Interviewer: The target is a bacterial protein, the hexapeptide repeat of succinyl-transferase.

Target sequence: MFHEAEPGCHKADHGIKYKVSHTGRNIHIGKNVFINSGCSFQDQGGIYIGDNTLIGHRVVLATLDHDLNPYDRHLLCAPIHIGNRVWIGAGAIITRGVTIGDGAVIAAGAVVTKDVEENTIVGGVPAKFIKKIENVEPIEKK

Starting nanobody: DVQLQASGGGSVQAGGSLRLSCVASQNIVNKYTMGWYRQVPGSQRERVALIYKDYISYAGSVEGRFTISRDNAKNSIYLQMNNLKPEDSAVYYCRATGDYEYWGQGTQVTVSS

Structure prediction before any mutation:
Amino acid sequence: MFHEAEPGCHKADHGIKYKVSHTGRNIHIGKNVFINSGCSFQDQGGIYIGDNTLIGHRVVLATLDHDLNPYDRHLLCAPIHIGNRVWIGAGAIITRGVTIGDGAVIAAGAVVTKDVEENTIVGGVPAKFIKKIENVEPIEKK
Amino acid sequence: DVQLQASGGGSVQAGGSLRLSCVASQNIVNKYTMGWYRQVPGSQRERVALIYKDYISYAGSVEGRFTISRDNAKNSIYLQMNNLKPEDSAVYYCRATGDYEYWGQGTQVTVSS
């Protein structure tokens, strides 16, 4: 069962009710997270989203897939971990077992099948490294 | 069936340090999402730190002060807590998640000003 984010996403509050169980609803959202409309979260394997992360429109987080043997096709399950201060572009797809390090940027439309290092930008299908993000220090005053 | 045993809590002055330990009854710490959560009475448990494969995540409130680590040989995870503040006072719980969710017994951390 996919969870779609509601239009206008409720920041910081966990607008999607969930509980940690083996039967599904396994979404763990940190503080000050923004999730735009139309997202699909397949959460059976566990979805973890860190603080201050921004998720664009129609992002797919898929924690399940199937064994490739067509006579078997049994379910494979693993968590998706998205760190703090991550920006996921609209239409991106994150697959089973992927971890996305703090401060990373996932370009719009990317299909991420491998772990993403902190403070890097990846993009494309399949997503590849684009560049390291510089100047990642906190801004002390506004 | 997985059992988690958390220990290492106690009382310290603000600015002090504590190290929490969590021992798993099975060889799972390198396969499961492992972590620490904390709870103040009347509130929900909140994430403090998680470790999965080579990925580590911290709550913003503890970033730079707390360090999670894993020792696969001892089936254990640890939380080194430095520069403790009164707002870090809580019951700390170890958590493991794979096919199922497992929680350890809590260990109390009390930080006095």

Designer: All structures and outcomes here are computed predictions, with no binding measured.

Interviewer: Numbering each chain sequentially, the first trial makes Y55Q and R95M in the nanobody. What happens?

Designer: Tyr55 in CDR2 rests against target His81 and Thr99 and hydrogen-bonds to the target's Gly83 backbone. Arg95 in CDR3 hydrogen-bonds to target Tyr48. Replacing both is predicted to be strongly deleterious, and no reliable binding arrangement emerges. Losing the aromatic ring may matter, but the two effects cannot be separated.

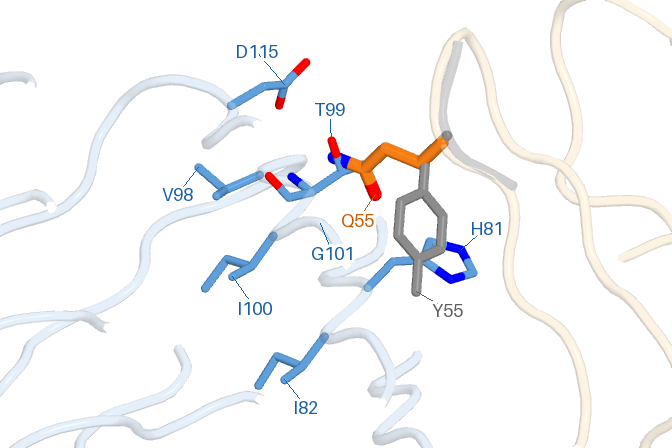
Y55Q overlaid on the earlier pose near target His81 and Thr99, with the old side chain gray, the new one orange and target residues blue. Throughout, dashed lines are the polar contacts of just the one model drawn; the text counts only contacts that most of the models share.

Interviewer: What about Y55N and R95T, at those same contacts?

Designer: This pair is also predicted to be highly deleterious, leaving the nanobody's placement uncertain. Two short polar side chains may be unable to fill the space the originals occupy.

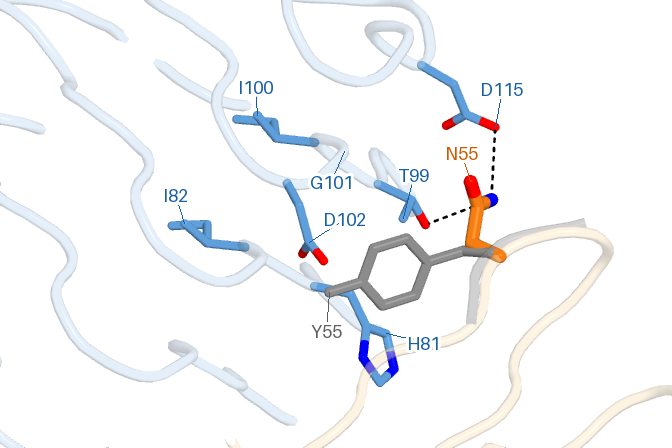
Y55N near target His81, Thr99 and Asp102.

Interviewer: How do Y52R and A59V fare in CDR2?

Designer: Tyr52 lies against target Pro79, His81 and Thr99, while Ala59 only grazes target Asp51. The predicted effect is severely deleterious, with no dependable complex. Flexible, charged arginine may be a poor substitute for a flat ring, though the bulkier valine could contribute.

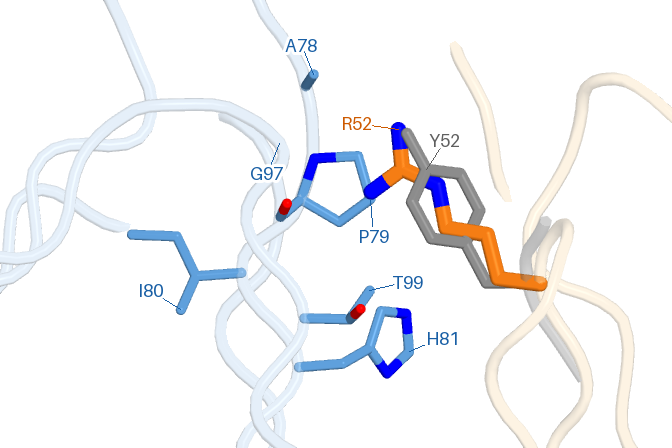
Y52R overlaid on the earlier pose, beside target Pro79, His81 and Thr99.

Interviewer: And T33Y with Y58W?

Designer: Thr33 in CDR1 nestles against target Tyr48 and His81, hydrogen-bonding to the latter. Tyr58 in CDR2 bonds through its backbone to target Asn84. Enlarging both is predicted to be very deleterious, and the docking becomes uncertain. Tyrosine might overcrowd the threonine's site, but neither mutation is tested alone.

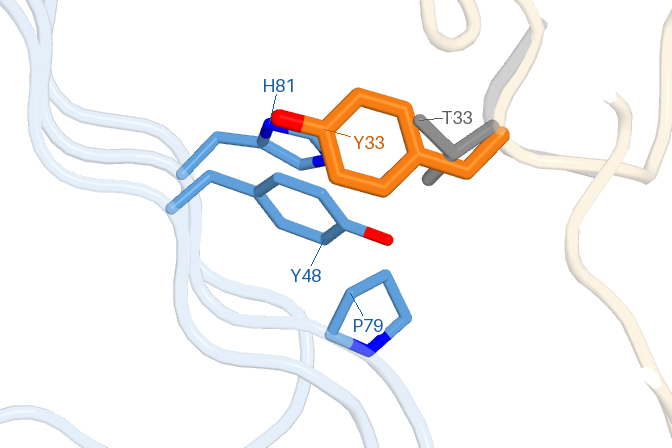
T33Y superimposed on the earlier pose, with target Tyr48, Pro79 and His81.

Interviewer: What comes of Y52Q and Y100W?

Designer: Tyr52 covers the patch around target Pro79, whereas Tyr100 in CDR3 has no consistent partner. Together the mutations are predicted to be strongly deleterious, with no trustworthy geometry to inspect. Loss of the ring at 52 is a plausible cause. The starting design remains the current lead.

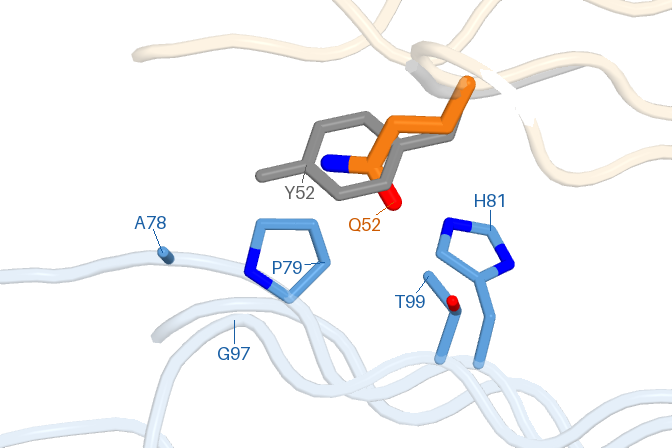
Y52Q placed on the earlier pose, near target Pro79, His81 and Thr99.

Interviewer: What does R95L do alone?

Designer: It removes the arginine that hydrogen-bonds to target Tyr48. This is predicted to be beneficial, so R95L enters the current lead. Leu95 makes no stable target contact, but nanobody Glu101 gains a hydrogen bond to target His28. The benefit may be indirect, with leucine letting CDR3 settle differently. Arginine is evidently dispensable, which casts more suspicion on the Tyr55 mutations in the first two trials, although methionine and threonine need not behave like leucine.

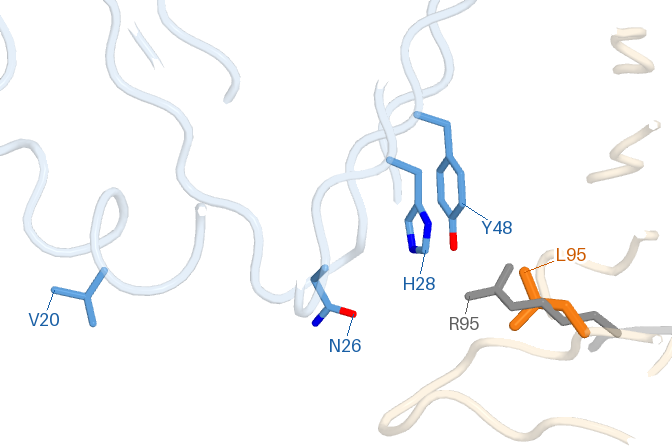
R95L with target Asn26, His28 and Tyr48.

Interviewer: And Y52N on that background?

Designer: It takes away the ring lying against target Pro79, His81 and Thr99. The prediction is strongly deleterious, and the complex is no longer well defined. Here the mutation is isolated, so the loss belongs to position 52. A small amide probably cannot cover the proline and histidine rings as tyrosine does.

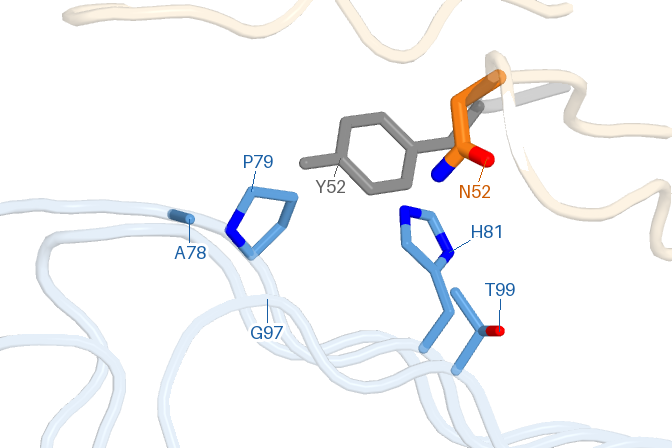
Y52N overlaid on the earlier pose, beside target Pro79, His81 and Thr99.

Interviewer: How about Y55N with Y58E?

Designer: Tyr55 touches target His81, Thr99 and the Gly83 backbone, and the backbone of Tyr58 bonds to target Asn84. A large deleterious effect is predicted. Asn55 touches and hydrogen-bonds to target Thr99 but loses the other two partners, while Glu58 keeps the backbone bond. That suggests asparagine is too short, though the added negative charge could also cost something.

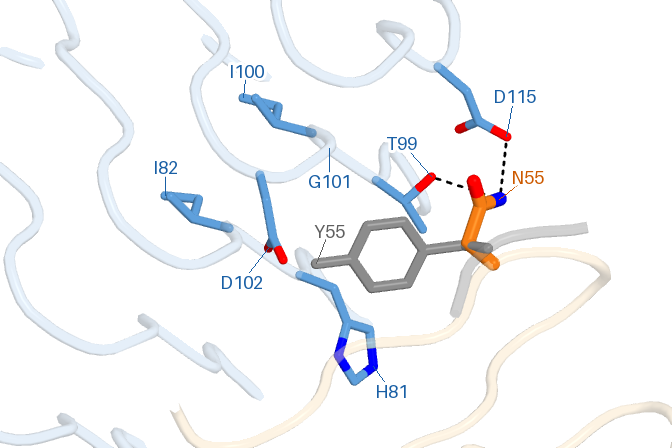
Y55N among target His81, Ile82 and Thr99.

Interviewer: What happens with Y52R and E101Y?

Designer: These replace the ring beside target Pro79 and the glutamate bonded to target His28. The combination is predicted to be highly deleterious and yields no credible placement. This fits the apparent need for Tyr52, so it says little about nanobody position 101.

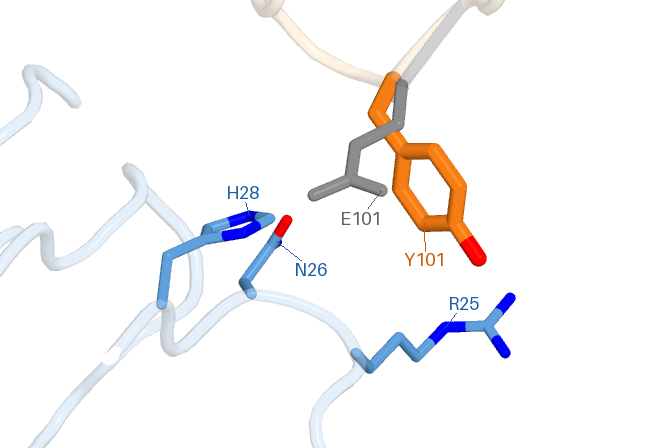
E101Y superimposed on the earlier pose, near target Arg25, Asn26 and His28.

Interviewer: What about Y58A by itself?

Designer: Tyr58 has that main-chain hydrogen bond to target Asn84. Trimming it to alanine is predicted to be about neutral, and the current lead keeps tyrosine. Ala58 makes the same bond, which needs no side-chain atoms, so this ring seems to contribute little.

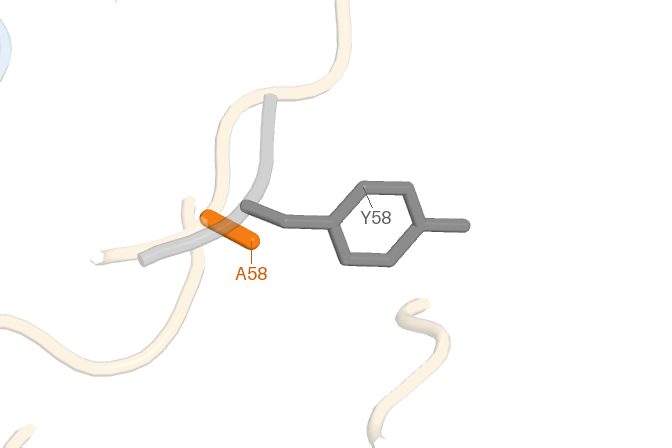
Y58A, with no target residue near enough to be drawn.

Interviewer: And L50M together with Y52N?

Designer: Leu50 in CDR2 leans on target Tyr48, and Tyr52 on the patch around target Pro79. The pair is predicted to be severely deleterious, with the binding mode unresolved. Y52N alone already does that, so methionine offers no evident rescue and its own effect is unknown.

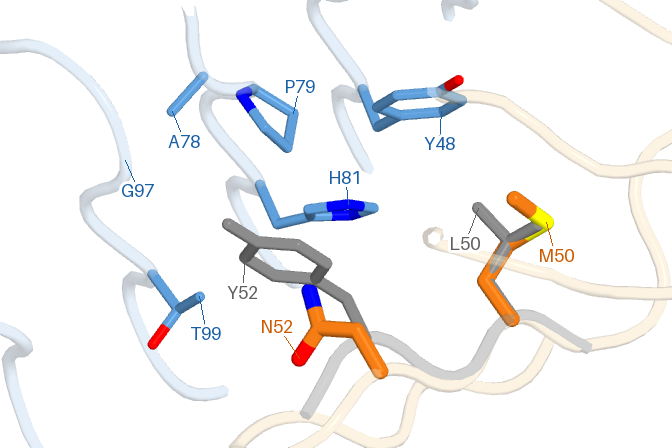
Y52N and L50M overlaid on the earlier pose, with target Tyr48, Pro79 and His81.

Interviewer: How does L50W fare?

Designer: It swaps the leucine against target Tyr48 for a much larger side chain, and is predicted to be strongly deleterious. Trp50 reaches target His28, Tyr48 and Ile49. The backbone of nanobody Gly98 gains a hydrogen bond to target Asn26, and nanobody Glu101 presses against target His28. However, nanobody Tyr52 loses contact with target Thr99. The bulk may shift the interface out of register, so additional contacts need not mean a better fit.

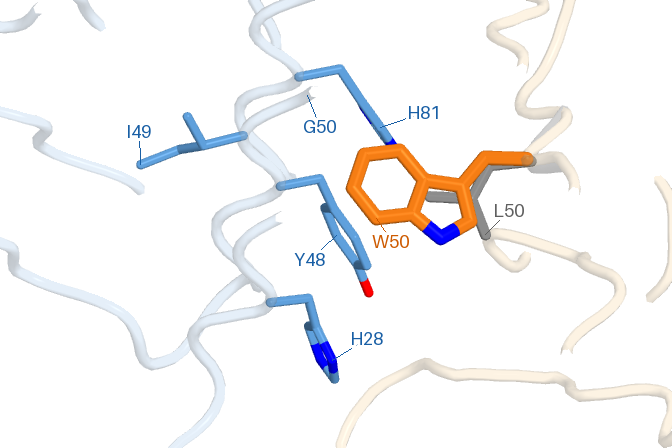
L50W beside target His28, Tyr48 and Ile49.

Interviewer: What if Y52N and Y55Q are combined?

Designer: Both tyrosines lie against target His81 and Thr99. Exchanging them for amides is predicted to be very deleterious, and no convincing complex forms. This probably strips away much of the packing surface of CDR2, although Y52N alone could account for the result.

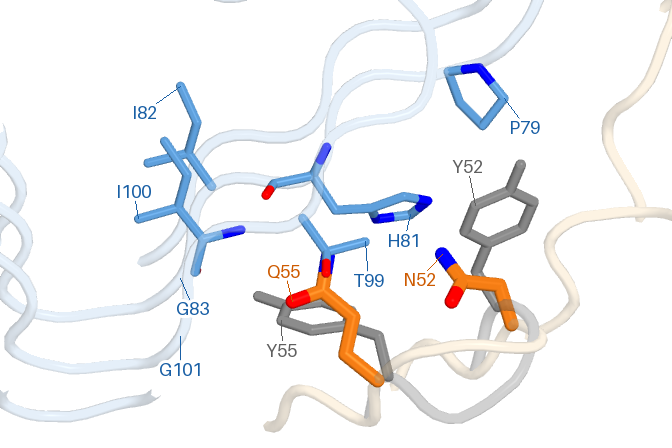
Y52N and Y55Q placed on the earlier pose, near target Pro79, His81, Gly83 and Thr99.

Interviewer: What do N30D and T97N do?

Designer: Asn30 in CDR1 has no lasting target contact, and Thr97 in CDR3 hydrogen-bonds to target Tyr48. The pair is predicted to be beneficial, and both join R95L in the current lead. Asn97 keeps that bond and adds one to target Asn26, while Asp30 still has no regular partner. An amide can donate and accept hydrogen bonds through separate atoms, so bridging is a plausible explanation, but a contribution from Asp30 cannot be excluded.

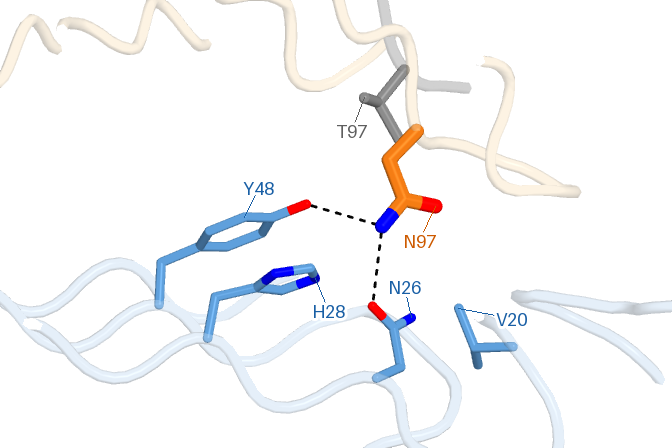
T97N with target Asn26, His28 and Tyr48.

Interviewer: How about Y55T and Y100S?

Designer: Tyr55 spans target His81, Thr99 and the Gly83 backbone, while Tyr100 merely brushes target Glu6, Pro7 and Gly8. The change is predicted to be deleterious and is not kept. Thr55 retains only target Thr99, touching it and hydrogen-bonding to it, and Ser100 has no persistent contact. As with asparagine at 55, a local hydrogen bond seems not to replace the ring's reach, though Y100S may share the cost.

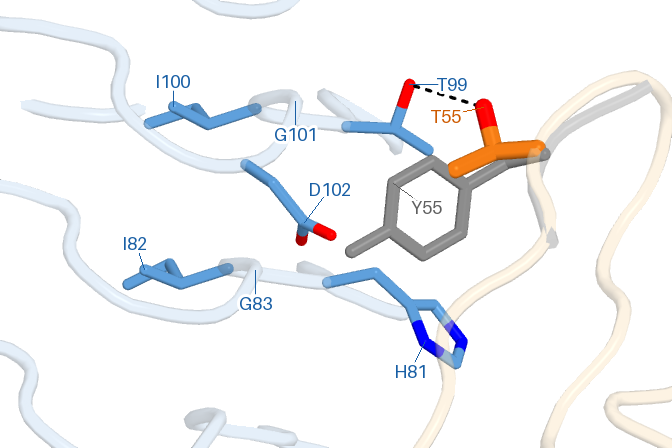
Y55T near target His81, Gly83 and Thr99.

Interviewer: And V29S with Y58F?

Designer: Val29 in CDR1 makes no consistent target contact, and Tyr58 uses its backbone to hold target Asn84. The predicted effect is beneficial, so the current lead takes both. Ser29 likewise lacks a partner, and Phe58 preserves the backbone bond. Elsewhere, nanobody Tyr55 gains a hydrogen bond to the backbone of target Ile100, while nanobody Glu101 loses its bond to target His28. Contacts at the mutated positions do not explain the gain.

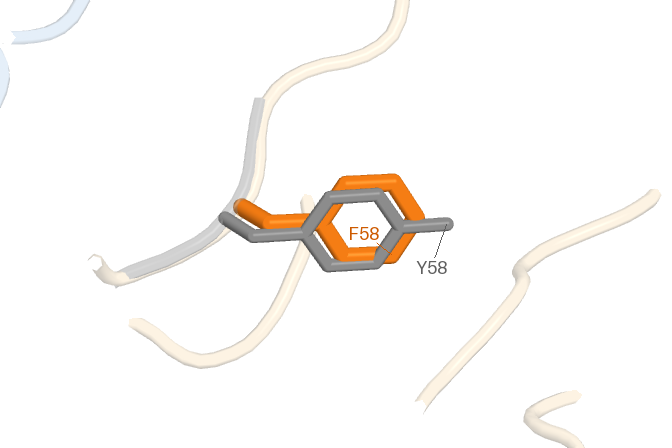
Y58F, with no target residue close enough to show.

Interviewer: What happens with T33Q and F58Y?

Designer: Thr33 fits against target Tyr48 and His81, hydrogen-bonding to the histidine, and Phe58 has the backbone bond to target Asn84. This is predicted to be strongly deleterious, with no reliable docking, and the current lead stands. Tyrosine at 58 is tolerated in earlier designs, so suspicion falls on glutamine, which may be too long for the threonine's niche.

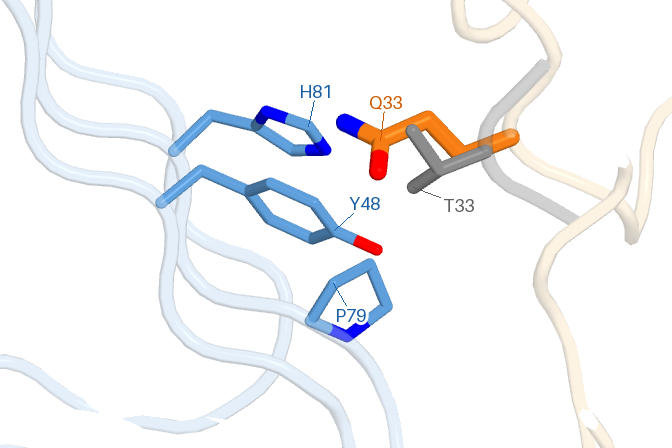
T33Q overlaid on the earlier pose, beside target Tyr48, Pro79 and His81.

Interviewer: Which design is best overall?

Designer: The one carrying V29S, N30D, Y58F, R95L and T97N. Together these are predicted to be strongly beneficial relative to the start, and the interface is modelled with confidence.

Final sequence: DVQLQASGGGSVQAGGSLRLSCVASQNISDKYTMGWYRQVPGSQRERVALIYKDYISFAGSVEGRFTISRDNAKNSIYLQMNNLKPEDSAVYYCLANGDYEYWGQGTQVTVSS

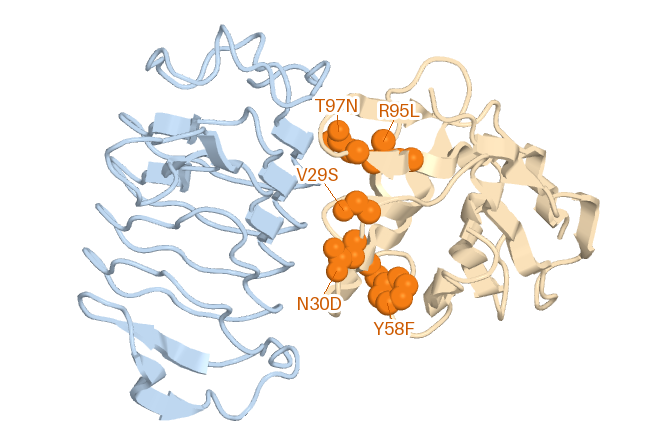
The whole final complex, with the target pale blue, the nanobody pale orange and side chains that differ from the start as orange spheres.

Interviewer: What does this target want from a binder?

Designer: The predictions favor tyrosines at nanobody positions 52 and 55, covering target His81 and Thr99. The first also reaches target Pro79, and the second hydrogen-bonds to the target backbone at Gly83 and Ile100. The evidence is firmest at 52, since 55 is never changed alone.

Around target Tyr48, they favor modest sizes in the nanobody: a small polar Thr33, an aliphatic Leu50, and an Asn97 that bridges to target Asn26. Leucine is preferred to arginine at 95. Position 58 contacts the target through its backbone and accommodates alanine, tyrosine or phenylalanine.

The framework's Glu46, Arg47 and Glu63 form modelled salt bridges with target Lys31, Asp51 and Arg85, respectively, though no trial tests their importance.

The predictions disfavor replacing either Tyr52 or Tyr55 with a nonaromatic polar residue, putting tryptophan at 50 and, on the evidence of paired mutations, enlarging the side chain at 33.